How does a small protein grip a surface made of β-strands and loops? An exposed strand edge offers backbone hydrogen bonds that demand precise alignment, while the surrounding side chains mix oily patches with charges that are costly to pull out of water. That is the problem posed by this target, a dodecin domain-containing protein from Sulfolobaceae.

The target sequence: METNEEKKKYYAVTEIESVEVPSKFSSSRYHEHISSAIDEALKKTVDYLKAEGYEGKFSANINVFVREDKSVRLIQTVKTKLIVK

The starting design, a 67-residue minibinder: QNFFSENLSFDFDEDSVSKEDQLQMMVAVWLNTFEQLKEKGISEKEIIKLLAGMLRYIIKFYRKLVQ

Predicted complex (target, then binder):
Amino acid sequence: METNEEKKKYYAVTEIESVEVPSKFSSSRYHEHISSAIDEALKKTVDYLKAEGYEGKFSANINVFVREDKSVRLIQTVKTKLIVK
Amino acid sequence: QNFFSENLSFDFDEDSVSKEDQLQMMVAVWLNTFEQLKEKGISEKEIIKLLAGMLRYIIKFYRKLVQ
């Protein structure tokens, strides 16, 4: 089996924008695709909000990084909305 | 708008994200947030105050990394 480290290139770090929720940054693992990294970071964020008892609509920023050799570089920031039931 | 609280935290996946990568990501988030606030017309002095807690977190992390 090929090493997953050579195919996993992207991180995503989600931050919640809310006055009511402590600032929490949740990171994915490395992923081969940006969408996979985003999905994992968002799931961690939603799971955190549920575990803390929050519900409703939240705004979040998603920071996407690429790993190149010895460093990581921020390549995009996406704003999104989350719904927590 | 929303600003980082003094009780901010980063939840990195420690198994796949090295401490060096974590540091680089935190610095990049700080700088990107600085630029976003500047684009909204907030003065650099005010931005430094708003982001000071996050900067202290990063500096504390860095000091532990190099020791």
């Amino acid at each position: 089996m090929e090493t997953n480290e050579e195919k996993k290139k992207y991180y995503a770090v989600t931050e919640i924008e809310s006055v009511e929720v402590p600032s929490k940054f949740s990171s994915s693992r490395y992923h081969e695709h940006i969408s996979s990294a985003i999905d994992e970071a968002l799931k961690k964020t939603v799971d955190y909000l549920k575990a803390e008892g929050y519900e409703g609509k939240f705004s979040a920023n998603i920071n996407v990084f690429v790993r190149e050799d010895k460093s990581v570089r921020l390549i995009q920031t996406v704003k999104t909305k989350l719904i927590v039931k | 708008q929303n600003f980082f609280s003094e009780n901010l935290s980063f939840d990195f996946d420690e198994d796949s994200v090295s401490k060096e990568d974590q540091l680089q990501m935190m610095v990049a988030v700080w700088l990107n947030t600085f630029e976003q606030l500047k684009e909204k017309g907030i003065s650099e002095k005010e931005i430094i105050k708003l982001l000071a807690g996050m900067l202290r977190y990063i500096i504390k992390f860095y000091r532990k990394l190099v020791q």

All structures and outcomes here are computed, so experiments could tell a different story. Each step compares one mutation with the parent sequence, meaning the best design so far.

## Step 1: Asp13→Thr

Problem: What does Asp13→Thr do in a binder loop?

Solution: It underperforms in silico. Asp13 rests against target Arg29, near the like-charged Glu40. Threonine removes that possible repulsion, yet the variant has no reliably modelled binding position.

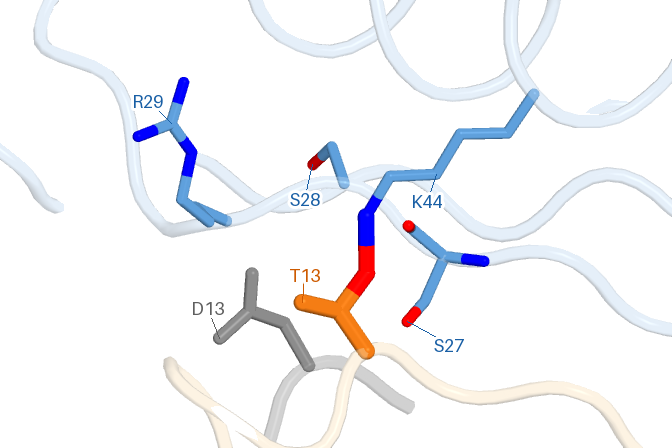
Asp13→Thr, with the old side chain gray, the new one orange, and target Ser27, Ser28, Arg29 and Lys44 blue. Only one of the repeated predictions is pictured each time, with dashes for its possible hydrogen bonds; the description keeps to bonds found in a majority of the models.

## Step 2: Ala28→Lys

Problem: How does Ala28→Lys fare in the binder's first helix?

Solution: It ranks lower. Ala28 sits against target Phe65, and with lysine the docking becomes uncertain. A long, charged side chain probably suits this close aromatic contact poorly.

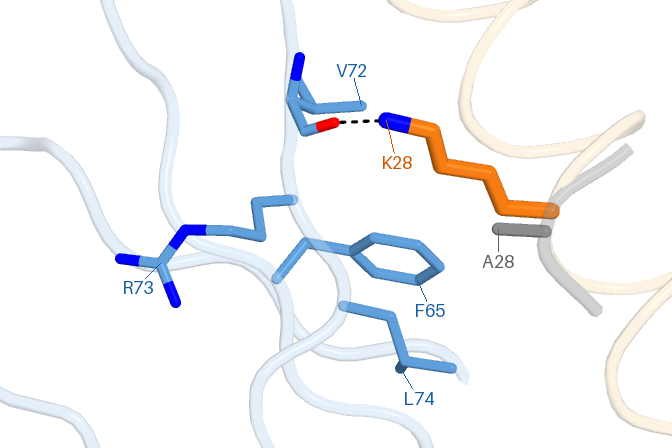
Ala28→Lys beside target Phe65, Val72, Arg73 and Leu74.

## Step 3: Phe10→Glu

Problem: What follows from Phe10→Glu in the binder's strand?

Solution: The mutation is predicted to diminish binding. Phe10 meets target Phe25, one aromatic residue against another. Glutamate puts a charge where the ring was, and no dependable complex emerges.

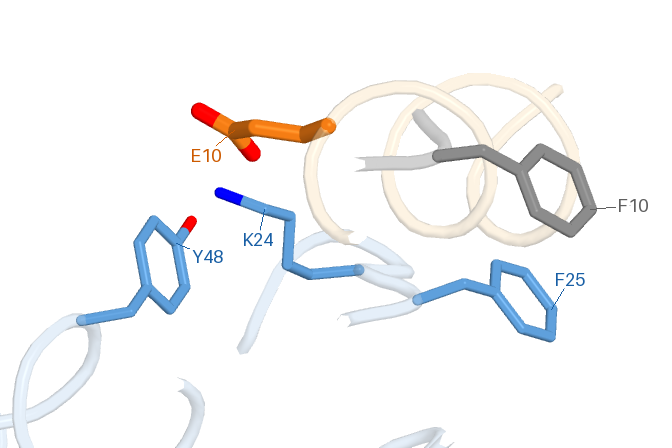
Phe10→Glu, laid onto the parent's pose, with target Lys24, Phe25 and Tyr48.

## Step 4: Asn2→Val

Problem: Does Asn2→Val matter, so near the binder's N-terminus?

Solution: It scores below the parent sequence. Asn2 hydrogen-bonds to the backbone of target Val19. Valine's side chain cannot do that, which may be why the binder's placement becomes doubtful.

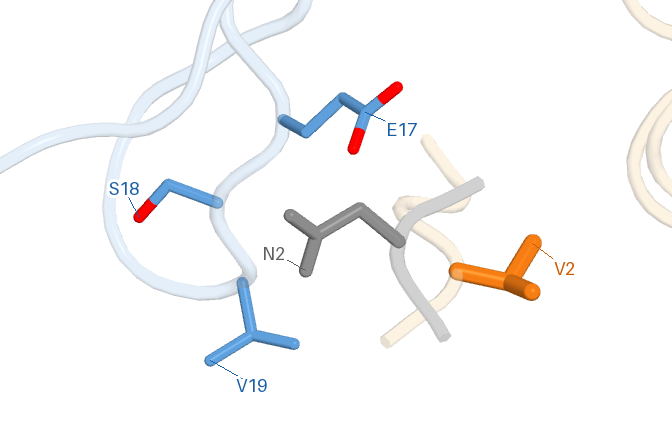
Asn2→Val near target Glu17, Ser18 and Val19.

## Step 5: Ser5→Pro

Problem: How does the same loop respond to Ser5→Pro?

Solution: The variant ranks lower, with no clear binding mode. The backbone of Ser5 hydrogen-bonds to target Ser23. Proline lacks an amide hydrogen and restricts backbone shape, and either could disturb that bond.

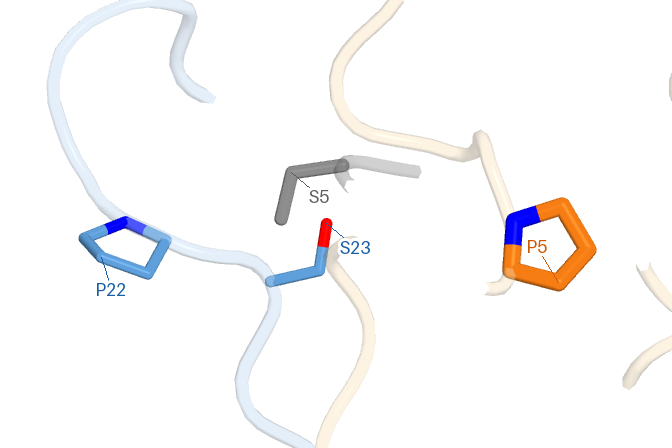
Ser5→Pro, overlaid on the parent's pose, with target Pro22 and Ser23.

## Step 6: Ser16→Leu

Problem: What does Ser16→Leu do in the loop before the first helix?

Solution: It underperforms in silico. Ser16 touches target Arg29, and its backbone hydrogen-bonds to target Tyr11. Leucine leaves the arrangement unresolved, perhaps because its oily bulk fits badly beside arginine.

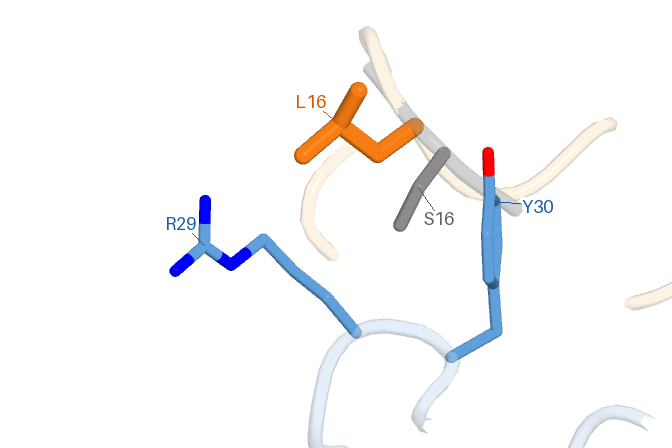
Ser16→Leu next to target Arg29 and Tyr30.

## Step 7: Asp13→Leu

Problem: Where does the hydrophobic swap Asp13→Leu rank?

Solution: It ranks lower, and its docking is unreliable. Leucine and threonine both remove a negative charge, so aspartate's proximity to target Arg29 may be worth more than any repulsion from target Glu40 costs.

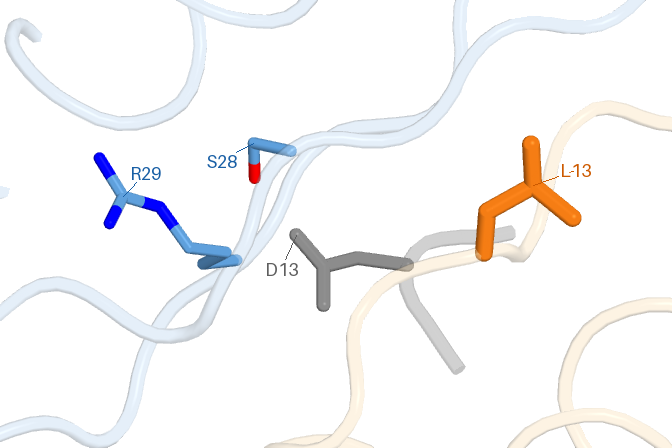
Asp13→Leu with target Ser28 and Arg29.

## Step 8: Phe10→Thr

Problem: What is the effect of Phe10→Thr?

Solution: Predicted binding diminishes. Threonine generally suits strands, but it cannot match the broad surface that Phe10 offers target Phe25. As with glutamate, the complex is uncertain, suggesting that the ring itself matters.

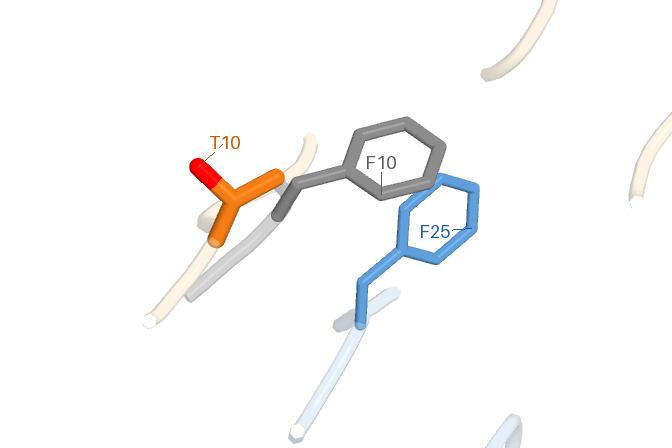
Phe10→Thr beside target Phe25.

## Step 9: Phe12→Ile

Problem: How does Phe12→Ile fare just past the binder's strand?

Solution: It scores below the parent sequence. Phe12 lies against target Ser27, while the isoleucine variant cannot be placed with confidence. Both residues are hydrophobic, so size or shape is the likelier issue.

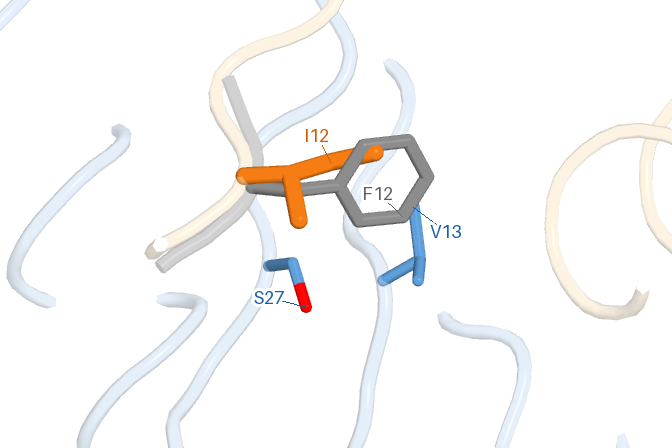
Phe12→Ile near target Val13 and Ser27.

## Step 10: Met25→Val

Problem: What does Met25→Val do in the first helix?

Solution: It underperforms in silico. Met25 nestles among target Tyr11, Phe65 and Val72. Short, branched valine probably cannot span that patch and is less comfortable in a helix. No convincing fit results.

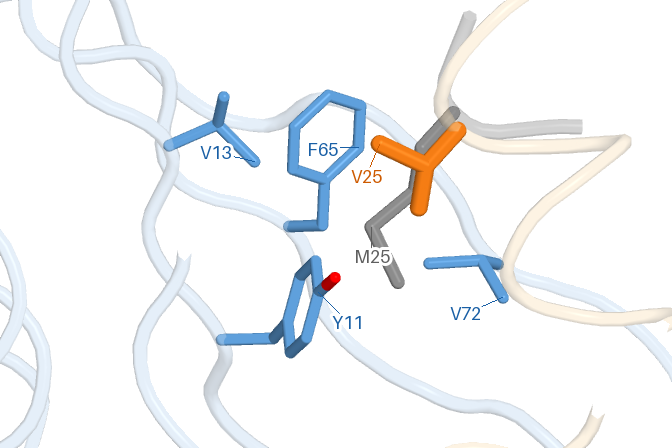
Met25→Val among target Tyr11, Val13, Phe65 and Val72.

## Step 11: Gln24→Gly

Problem: What about Gln24→Gly, one residue earlier?

Solution: This variant ranks lower. Gln24 contacts target Ser71 and Val72 and hydrogen-bonds to the latter's backbone. Glycine has no side chain for that work and may loosen the helix, and the modelled complex becomes ambiguous.

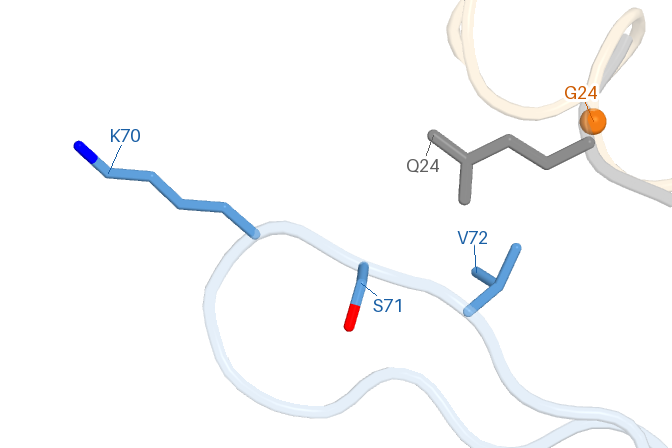
Gln24→Gly with target Lys70, Ser71 and Val72.

## Step 12: Gln36→Arg

Problem: How does Gln36→Arg fare farther along the helix?

Solution: It outperforms the parent sequence in silico by a wide margin. Gln36 only grazes target Asn61, Thr77 and Lys79, whereas the longer, positive arginine forms a salt bridge with target Glu15. That pairing apparently outweighs a new like-charge approach between binder Lys40 and target Lys79. Arg36 is carried forward.

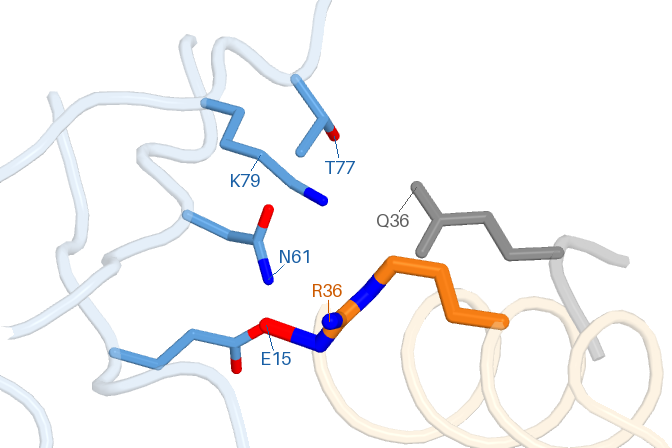
Gln36→Arg with target Glu15, Asn61, Thr77 and Lys79.

## Step 13: Leu37→Pro

Problem: What happens with Leu37→Pro next door?

Solution: It ranks far lower. Leu37 has no persistent contact with the target, yet proline throws the binding mode into doubt. It probably distorts the helix that presents Arg36.

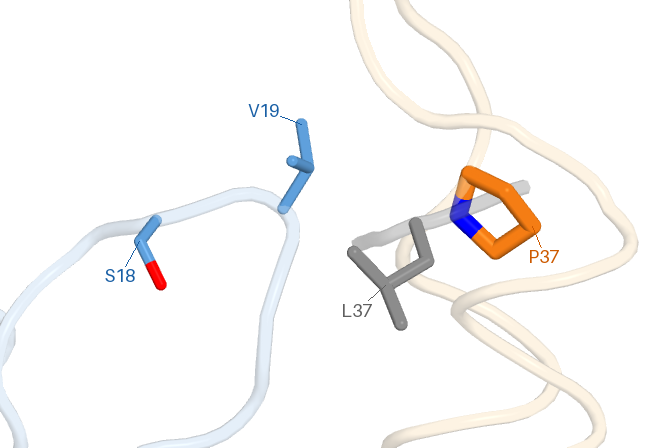
Leu37→Pro, superimposed on the parent's pose, with target Ser18 and Val19.

## Step 14: Asp21→Glu

Problem: What does Asp21→Glu do early in the first helix?

Solution: It is predicted to boost binding and joins the parent sequence. Asp21 hydrogen-bonds to target Tyr11 and Tyr30, touches Val72 and forms a salt bridge with Arg67. The longer glutamate keeps only the Tyr30 bond and the Val72 contact, so the contacts do not explain the gain.

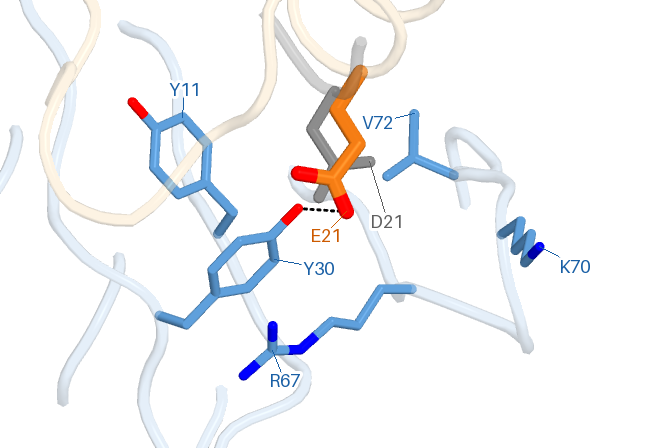
Asp21→Glu among target Tyr11, Tyr30, Arg67 and Val72.

## Step 15: Glu21→Arg

Problem: How does the same position take Glu21→Arg?

Solution: The variant scores far below the parent sequence. Glu21 hydrogen-bonds to target Tyr30 and leans on Val72, but arginine yields no trustworthy complex. Since both acids work here, a positive charge may be repelled by nearby target Arg67.

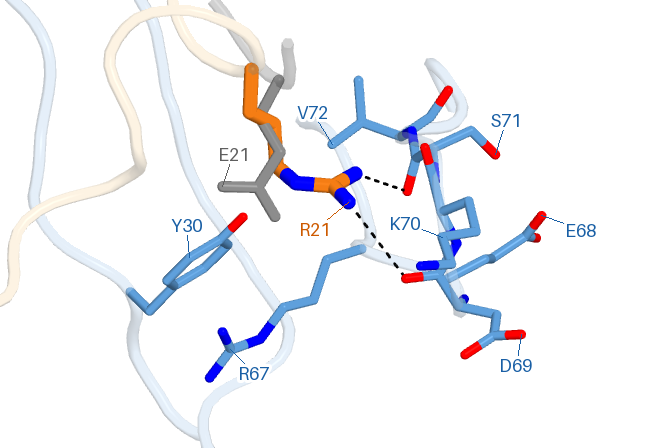
Glu21→Arg near target Tyr30, Arg67, Lys70 and Val72.

## Step 16: Phe4→Leu

Problem: What does Phe4→Leu change in the N-terminal loop?

Solution: It is predicted to diminish binding. In this parent, Phe4 presses against target Ser23 and Phe25, which leucine only brushes. Binder Asp11 also loses its contact with target Lys24. The smaller side chain seems to fill this space less well.

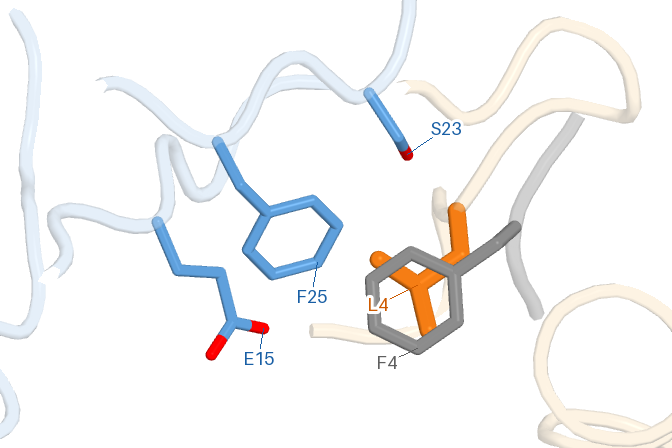
Phe4→Leu with target Glu15, Ser23 and Phe25.

## Step 17: Asn32→Ser

Problem: Where does Asn32→Ser, in the first helix, rank?

Solution: It ranks lower. Asn32 rests on target Leu74 and hydrogen-bonds to Thr77. Serine is also polar but makes only glancing contact with those residues and target Asn63, probably because it is too short.

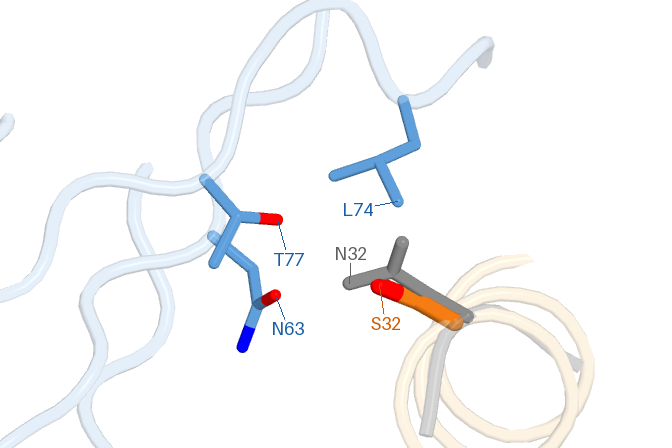
Asn32→Ser beside target Asn63, Leu74 and Thr77.

## Step 18: Leu8→Val

Problem: How does the binder's strand respond to Leu8→Val?

Solution: The variant scores above the parent sequence and is kept. Leu8 touches target Ser23 and Phe25, while valine touches only Ser23. Binder Phe4 loses contact with both, and binder Ser5 loses its backbone bond to Ser23. These losses do not explain the improvement, though valine's preference for strands might.

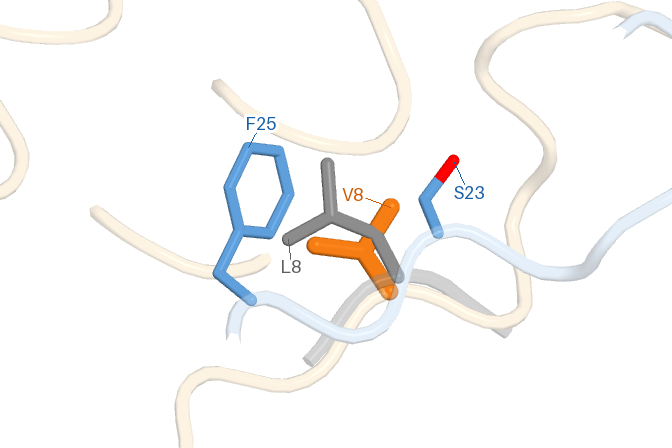
Leu8→Val with target Ser23 and Phe25.

## What this target wants

The best design overall carries Leu8→Val/Asp21→Glu/Gln36→Arg. It ranks far higher than the starting design, and its interface is predicted with confidence.

Its sequence: QNFFSENVSFDFDEDSVSKEEQLQMMVAVWLNTFERLKEKGISEKEIIKLLAGMLRYIIKFYRKLVQ

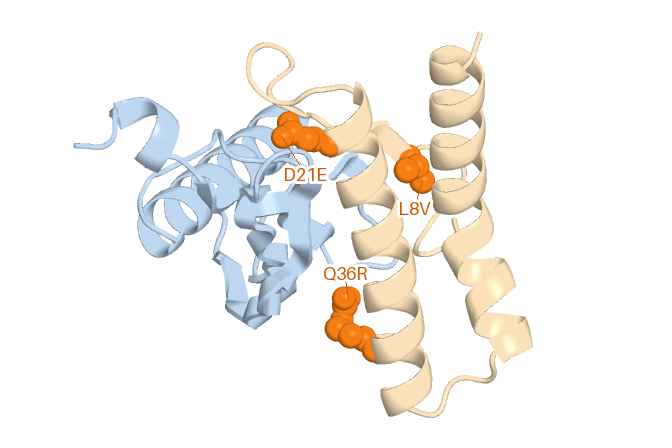
The final complex, with the target pale blue, the binder pale orange, and side chains that differ from the start as orange spheres.

The predictions favor a binder that pairs a strand with the target and lays a helix across its sheet. Binder Asn7, Ser9 and Asp11 make backbone hydrogen bonds along target Ser23 to Ser27. This stretch does best with valine at binder position 8, aromatic rings at 10 and 12, and aspartate at 13.

Along the binder's helix, the predictions favor an acid at 21, preferably glutamate, facing target Tyr30. A long hydrophobic Met25 and a small Ala28 cover target Phe65, while the amides of Gln24 and Asn32 reach the target's Val72 backbone and Thr77, respectively. The largest predicted gain comes from arginine at 36, which in the final design pairs with target Glu15 and Glu17.

They disfavor positive charge at binder positions 21 and 28, proline at 5 and 37, oily replacements at 2, 13 and 16, and smaller side chains at 4, 10, 12, 24, 25 and 32. Many of those variants could not be docked reliably, so the rankings say more about what to avoid than about exactly why.